# Minibinder variants against a bacterial toxin-antitoxin repressor

The target was the bacterial cytotoxic translational repressor of a toxin-antitoxin stability system.

Target sequence: MSKRDITFTKQAAKTLLKMPANSARTIRGKIDQLATDPASLANNVTELKGSDYSRLRVGDWRVIFTIDLVVLAIIEIGPRGGVYD

Starting binder sequence: NEEDVKITNDEAEFIADIIIYAFTLDSEEKKRKFKQIAKDALFLYFEEDRSIEHMKRVARKALEELGISEDDIEFVSEMLQFLVEQVIKDKLQ

Predicted complex (target, then binder):
Amino acid sequence: MSKRDITFTKQAAKTLLKMPANSARTIRGKIDQLATDPASLANNVTELKGSDYSRLRVGDWRVIFTIDLVVLAIIEIGPRGGVYD
Amino acid sequence: NEEDVKITNDEAEFIADIIIYAFTLDSEEKKRKFKQIAKDALFLYFEEDRSIEHMKRVARKALEELGISEDDIEFVSEMLQFLVEQVIKDKLQ
Repeated sequence: MSKRDITFTKQAAKTLLKMPANSARTIRGKIDQLATDPASLANNVTELKGSDYSRLRVGDWRVIFTIDLVVLAIIEIGPRGGVYD
Repeated sequence: NEEDVKITNDEAEFIADIIIYAFTLDSEEKKRKFKQIAKDALFLYFEEDRSIEHMKRVARKALEELGISEDDIEFVSEMLQFLVEQVIKDKLQ
């Protein structure tokens, strides 16, 4: 019980599928962890001021998401220094 | 060589899982069927006739029967072609 439904924008899904397989598997694992227990990743999560978006740091990658009690929505994935520093 | 490239069940499973997350499906049965359609399409390409066109036609027909929208079918078709090409590229290094 309590694991949120995970959705991706089509662009985020494309980005995840284009990256090296080991990176993609690591990010997928962190997304699964975030869907179940976001507090466990708090040190790597930054809330983006003025919006519902948050950013998760995973190595050289950044994951932009929204989250409530039911859904974790992955909006965008990109390398650091890119989309949402 | 390109004709010898194979895809494993674990690779196909991982790919299908990510594709399915791009959609909101209203039942676990639909998710399971969608996932199997994506995996079958990949294996059709790698284990049968190596035809992108045939893989996309088979996937399209099955997705239409599952009630998936035309826009989503187009997305899946594009991703399947891309991923076949990427699997081949990655394994020929």

Every structure and binding outcome here was predicted by computer, and none was measured.

## D17W

With D17W, predicted binding moved downward. The binder's Asp17, on helix 1, had rested against the target's Arg28 and formed a salt bridge with it. Tryptophan brings bulk without charge, so losing that pairing was a likely cause, though the mutant could not be placed reliably on the target. The starting design remained the running best.

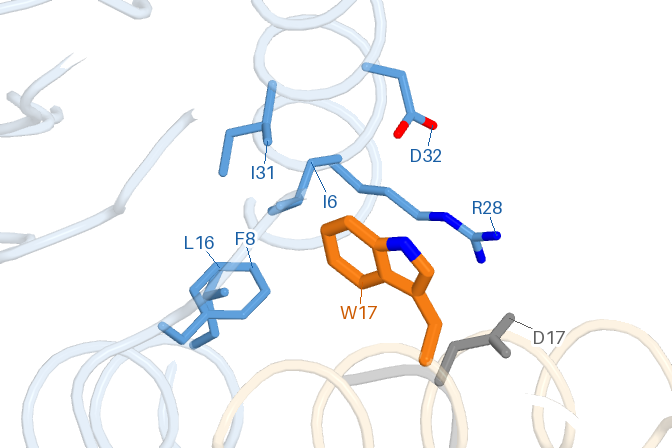
D17W, with the old side chain gray, the new one orange and target residues blue, including Phe8, Leu16 and Arg28. In every panel, a dashed line is a polar contact in that particular model; the text follows the consensus of the predictions, so the two can differ.

## D71Q

My read on D71Q was probably no real difference in predicted affinity. The binder's Asp71, on helix 4, only grazed the target's Lys10, and glutamine made no lasting contact, so little seemed to be at stake. The change was not kept.

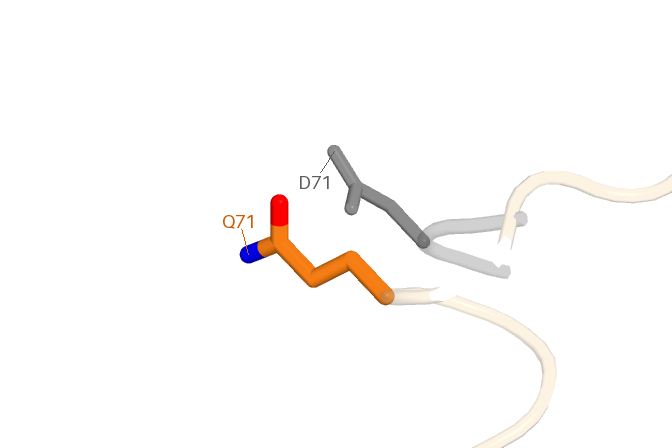
D71Q, with no target residue near enough to be drawn.

## F14L and I18V

When the binder carried F14L and I18V, its computed affinity fell sharply. On helix 1, Phe14 had covered the target's Ala24, Arg25 and Arg28, while Ile18 sat against the target's Ala13, Leu16 and Leu17. No convincing complex emerged, and the pair was dropped. Both smaller side chains may have left gaps, but their effects could not be separated.

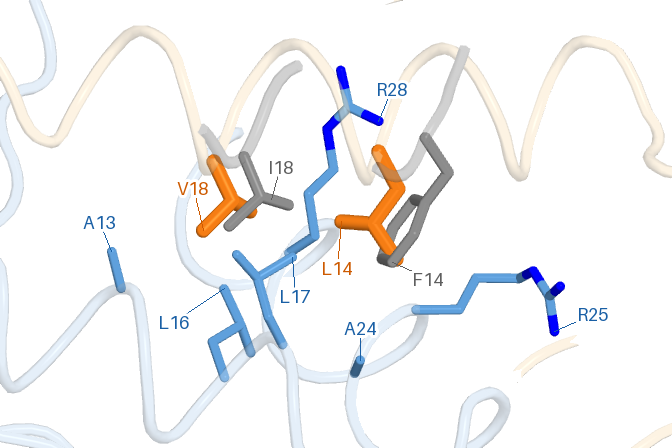
F14L and I18V beside target residues Ala13, Leu16, Leu17, Ala24, Arg25 and Arg28.

## M79I

M79I left predicted binding about level. The binder's Met79, on helix 4, had reached the target's Lys14 and Leu17, whereas isoleucine reached only Lys14. Elsewhere, binder Ile15 picked up target Leu17 and binder Ile18 picked up target Phe8, perhaps compensating. Methionine stayed.

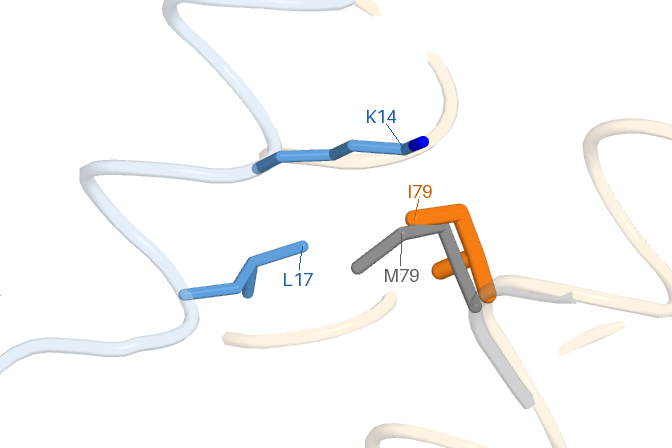
M79I beside target residues Lys14 and Leu17.

## E78K

I read E78K as a probable loss in modelled affinity. The binder's Glu78, on helix 4, only brushed the target's Lys14, but reversing its charge presumably set up repulsion on this lysine-rich surface. The mutant had no dependable placement and was set aside.

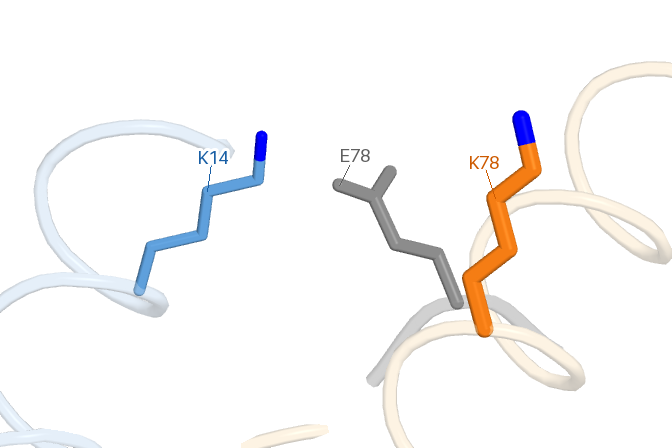
E78K beside the target's Lys14.

## F14I

Given F14I, the binder was expected to bind far more weakly. Its bound position became uncertain, and Phe14 was retained. Hydrophobicity alone seemed insufficient here: a branched isoleucine probably could not spread across the target's Ala24, Arg25 and Arg28 as the flat ring had.

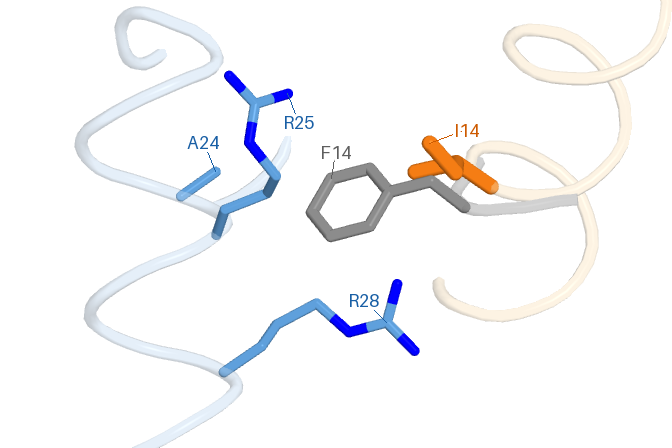
F14I beside target residues Ala24, Arg25 and Arg28.

## D17Q and F75Q

For D17Q with F75Q, the predicted direction of binding was steeply downward. One change removed the charge paired with the target's Arg28, and the other removed a helix 4 ring lying against the target's Lys10 and Lys14. The earlier D17W result made the lost salt bridge a suspect, but neither change was tested alone and no trustworthy complex was obtained. Both were discarded.

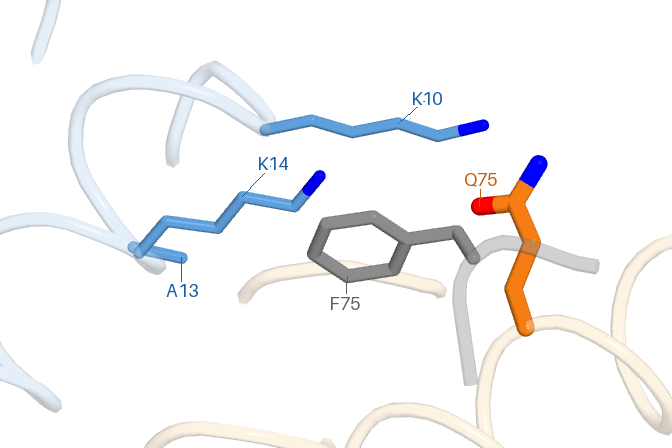
F75Q beside target residues Lys10, Ala13 and Lys14.

## Y21K

My read on Y21K was a large gain in predicted affinity. The binder's Tyr21, on helix 1, had contacted the target's Ile6, Phe8 and Arg28, hydrogen bonding to that arginine. Lysine kept the Ile6 and Phe8 packing and the backbone-to-backbone hydrogen bond with Phe8, but left a positive charge near Arg28.

Farther away, binder Asp90 gained a hydrogen bond to the backbone of target Ala21, while binder Phe75 lost touch with target Lys14. The local contacts did not explain the gain, although a flexible side chain may have let the binder settle differently. This mutant became the running best.

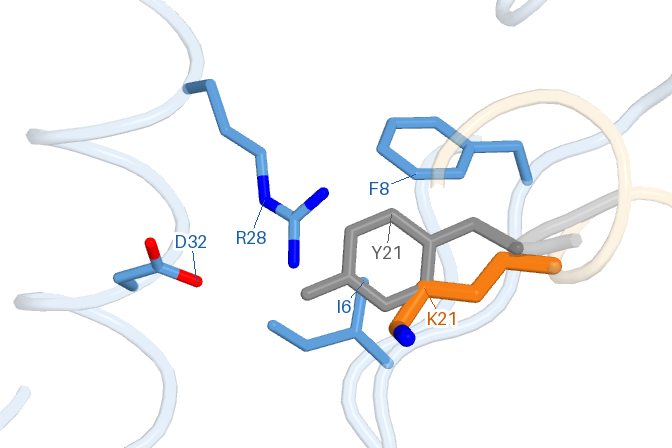
Y21K beside target residues Ile6, Phe8, Arg28 and Asp32.

## D17M

Once the binder carried D17M, its computed affinity dropped far below the running best. Methionine could not supply the salt bridge to the target's Arg28, and no clear binding arrangement emerged. Every uncharged replacement of binder Asp17 had now accompanied a loss, suggesting that the charge mattered. Aspartate stayed.

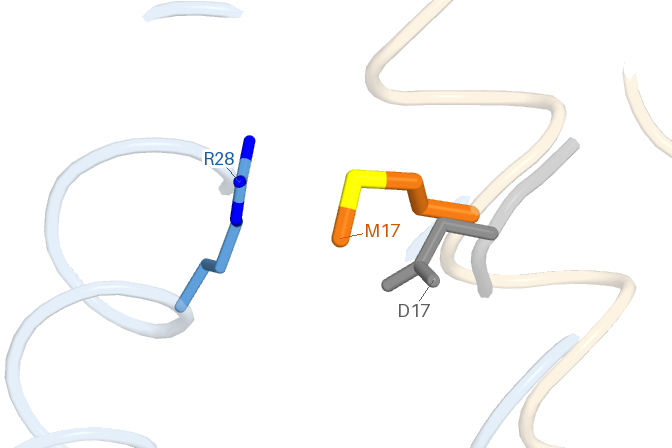
D17M beside the target's Arg28.

## F75N

F75N sent predicted binding strongly upward. The binder's Phe75 had been resting on the target's Lys10 alone; asparagine preserved that contact and added a hydrogen bond to the target's Lys14. A small polar group plausibly suited these two lysines better than a ring did.

Binder Ile19 also met target Leu17, binder Ala22 gained a backbone hydrogen bond to target Lys10, and binder Glu78 settled against target Lys14, while binder Leu83 eased away from Leu17. F75N joined Y21K in the running best.

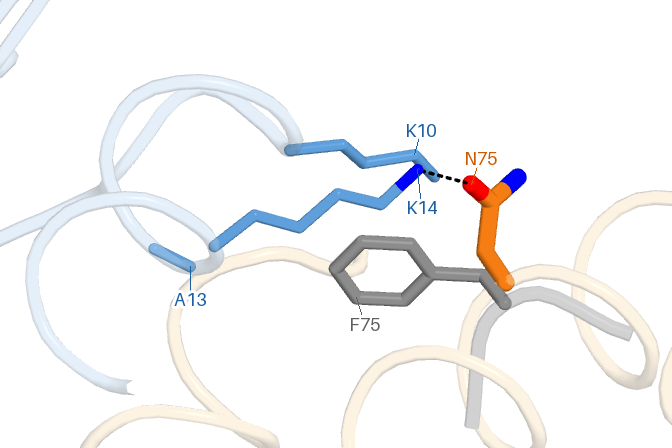
F75N beside target residues Lys10, Ala13 and Lys14.

## K21V and D90F

I took K21V with D90F as a large loss in modelled affinity. The binder's Lys21 had by now been lying along the target's Ile6, Phe8 and Arg28. Its Asp90, on helix 4, had touched target Pro20 and bonded to the backbone of target Ala21. Valine has less reach, and a phenylalanine side chain cannot make that bond, so either could have been responsible. The mutant lacked a reliable fit and was dropped.

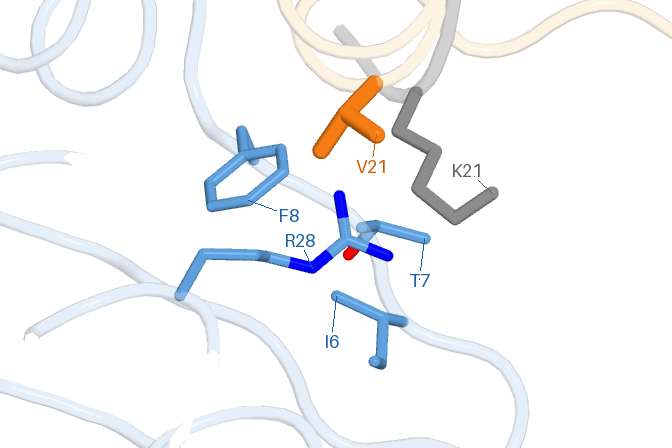
K21V, superimposed on the earlier design's pose, beside target residues Ile6, Thr7, Phe8 and Arg28.

## A22I and N75S

With A22I and N75S in place, affinity was predicted to fall steeply. The binder's Ala22, at the end of helix 1, had sat close against the target's Lys10, where isoleucine might have been too bulky. Serine might also have been too short to replace Asn75's hydrogen bond to target Lys14. With no credible complex to inspect, both ideas remained open, and neither change was kept.

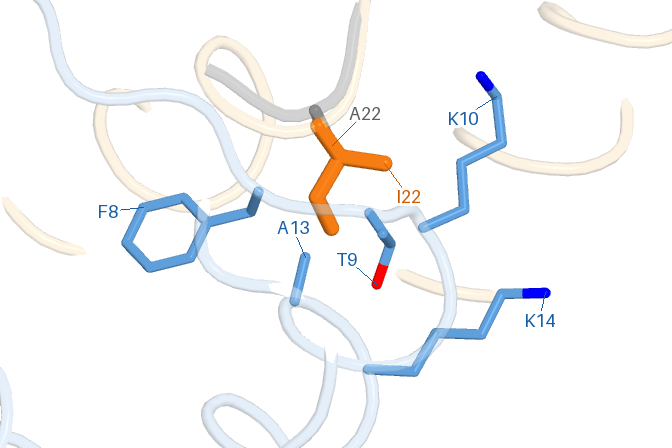
A22I, superimposed on the earlier design's pose, beside target residues including Thr9, Lys10 and Ala13.

## F14L and N75E

For F14L with N75E, computed binding went sharply downward. Binder Glu75 kept the contact with target Lys10 and formed a salt bridge with target Lys14, and binder Leu83 regained target Leu17. However, binder Leu14 merely skimmed target Arg28, giving up the ring's broad packing, and binder Asp10 lost its salt bridge to target Arg25. F14L looked the likelier cause given F14I, though it was not isolated. The running best stood.

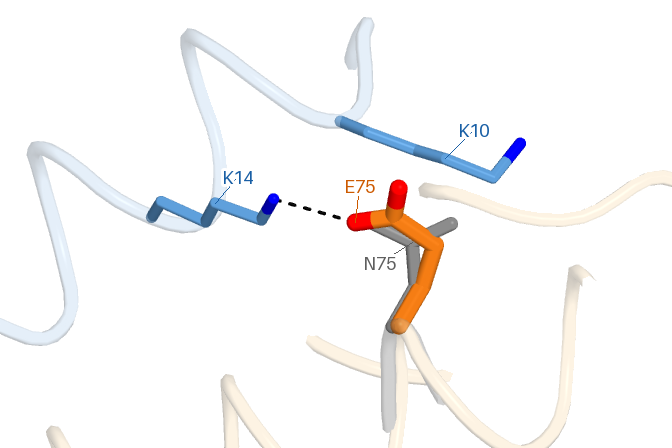
N75E beside target residues Lys10 and Lys14.

## D10N and E78S

My read on D10N with E78S was a heavy loss in predicted affinity. The binder's Asp10, on helix 1, had formed a salt bridge with target Arg25, and its Glu78 another with target Lys14. Neutralizing both probably weakened attraction to this basic surface. The mutant could not be positioned with confidence and was rejected.

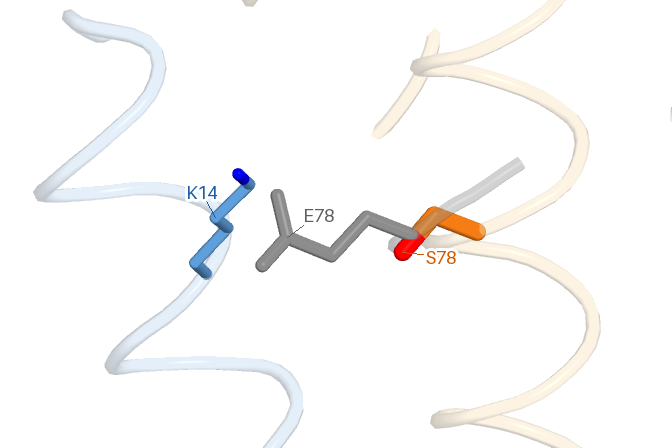
E78S beside the target's Lys14.

## D72Q and E78R

A binder carrying D72Q and E78R was expected to bind much more weakly. On helix 4, Asp72 had paired with the target's Lys10 and Glu78 with the target's Lys14. Removing one charge and reversing the other echoed E78K, although the blame could not be apportioned and the bound geometry was unresolved. Neither change went forward.

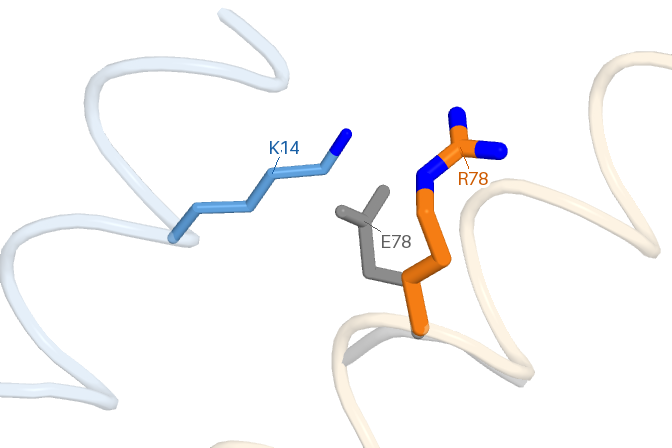
E78R, superimposed on the earlier design's pose, beside the target's Lys14.

## I20L and L83A

I20L with L83A moved predicted binding upward. Binder position 20, on helix 1, made no persistent target contact before or after, and position 83, on helix 4, only grazed the target's Leu17 either way. Binder Ile15 gained packing against Leu17, perhaps through a small adjustment of the helices, but the changed residues' own contacts did not explain the result. Both changes were kept.

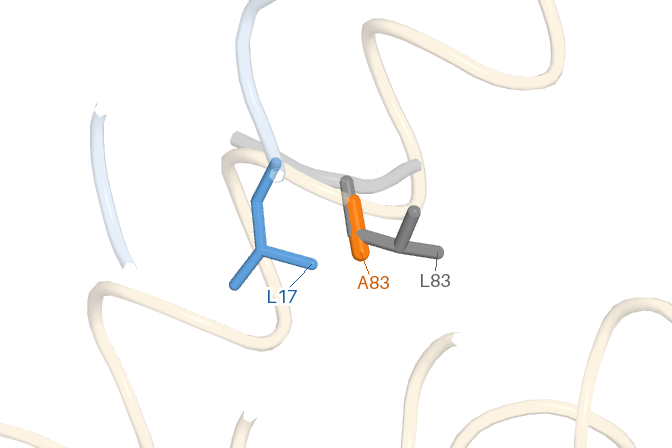
L83A beside the target's Leu17.

## The overall best: I20L, Y21K, F75N and L83A

The best design carried these four changes. It was predicted to bind far better than the start, with a confidently modelled interface.

Final binder sequence: NEEDVKITNDEAEFIADIILKAFTLDSEEKKRKFKQIAKDALFLYFEEDRSIEHMKRVARKALEELGISEDDIENVSEMLQFAVEQVIKDKLQ

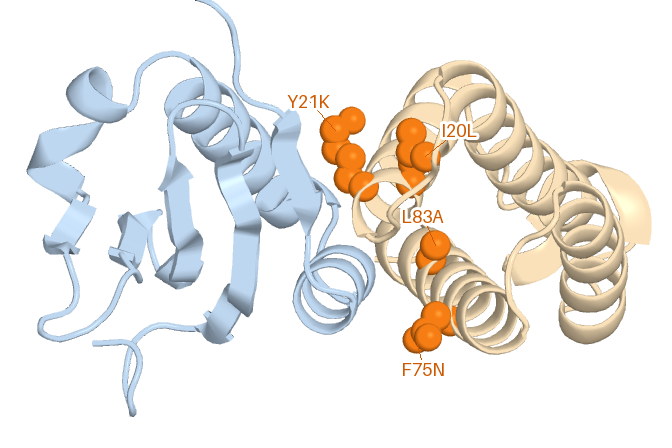
The whole final complex, with the target pale blue, the binder pale orange and side chains that differ from the start as orange spheres.

## What this target wants from a binder

The predictions favored a hydrophobic center bordered by acidic and polar groups. Binder Phe14 supplied an aromatic face for the target's Ala24, Arg25 and Arg28, while binder Ile15, Ile18, Ile19 and Met79 gathered around target Leu17. Binder Asp10, Asp17 and Glu78 paired with target Arg25, Arg28 and Lys14, respectively.

They also favored lysine over tyrosine at binder position 21, asparagine over phenylalanine at 75, and Leu20 together with Ala83. A small residue at 22 and a hydrogen-bond acceptor at 90 looked useful, though each was changed only as part of a pair. The changes to avoid, by these predictions, were aliphatic replacements for Phe14, uncharged residues at 17 and positive charge at 78.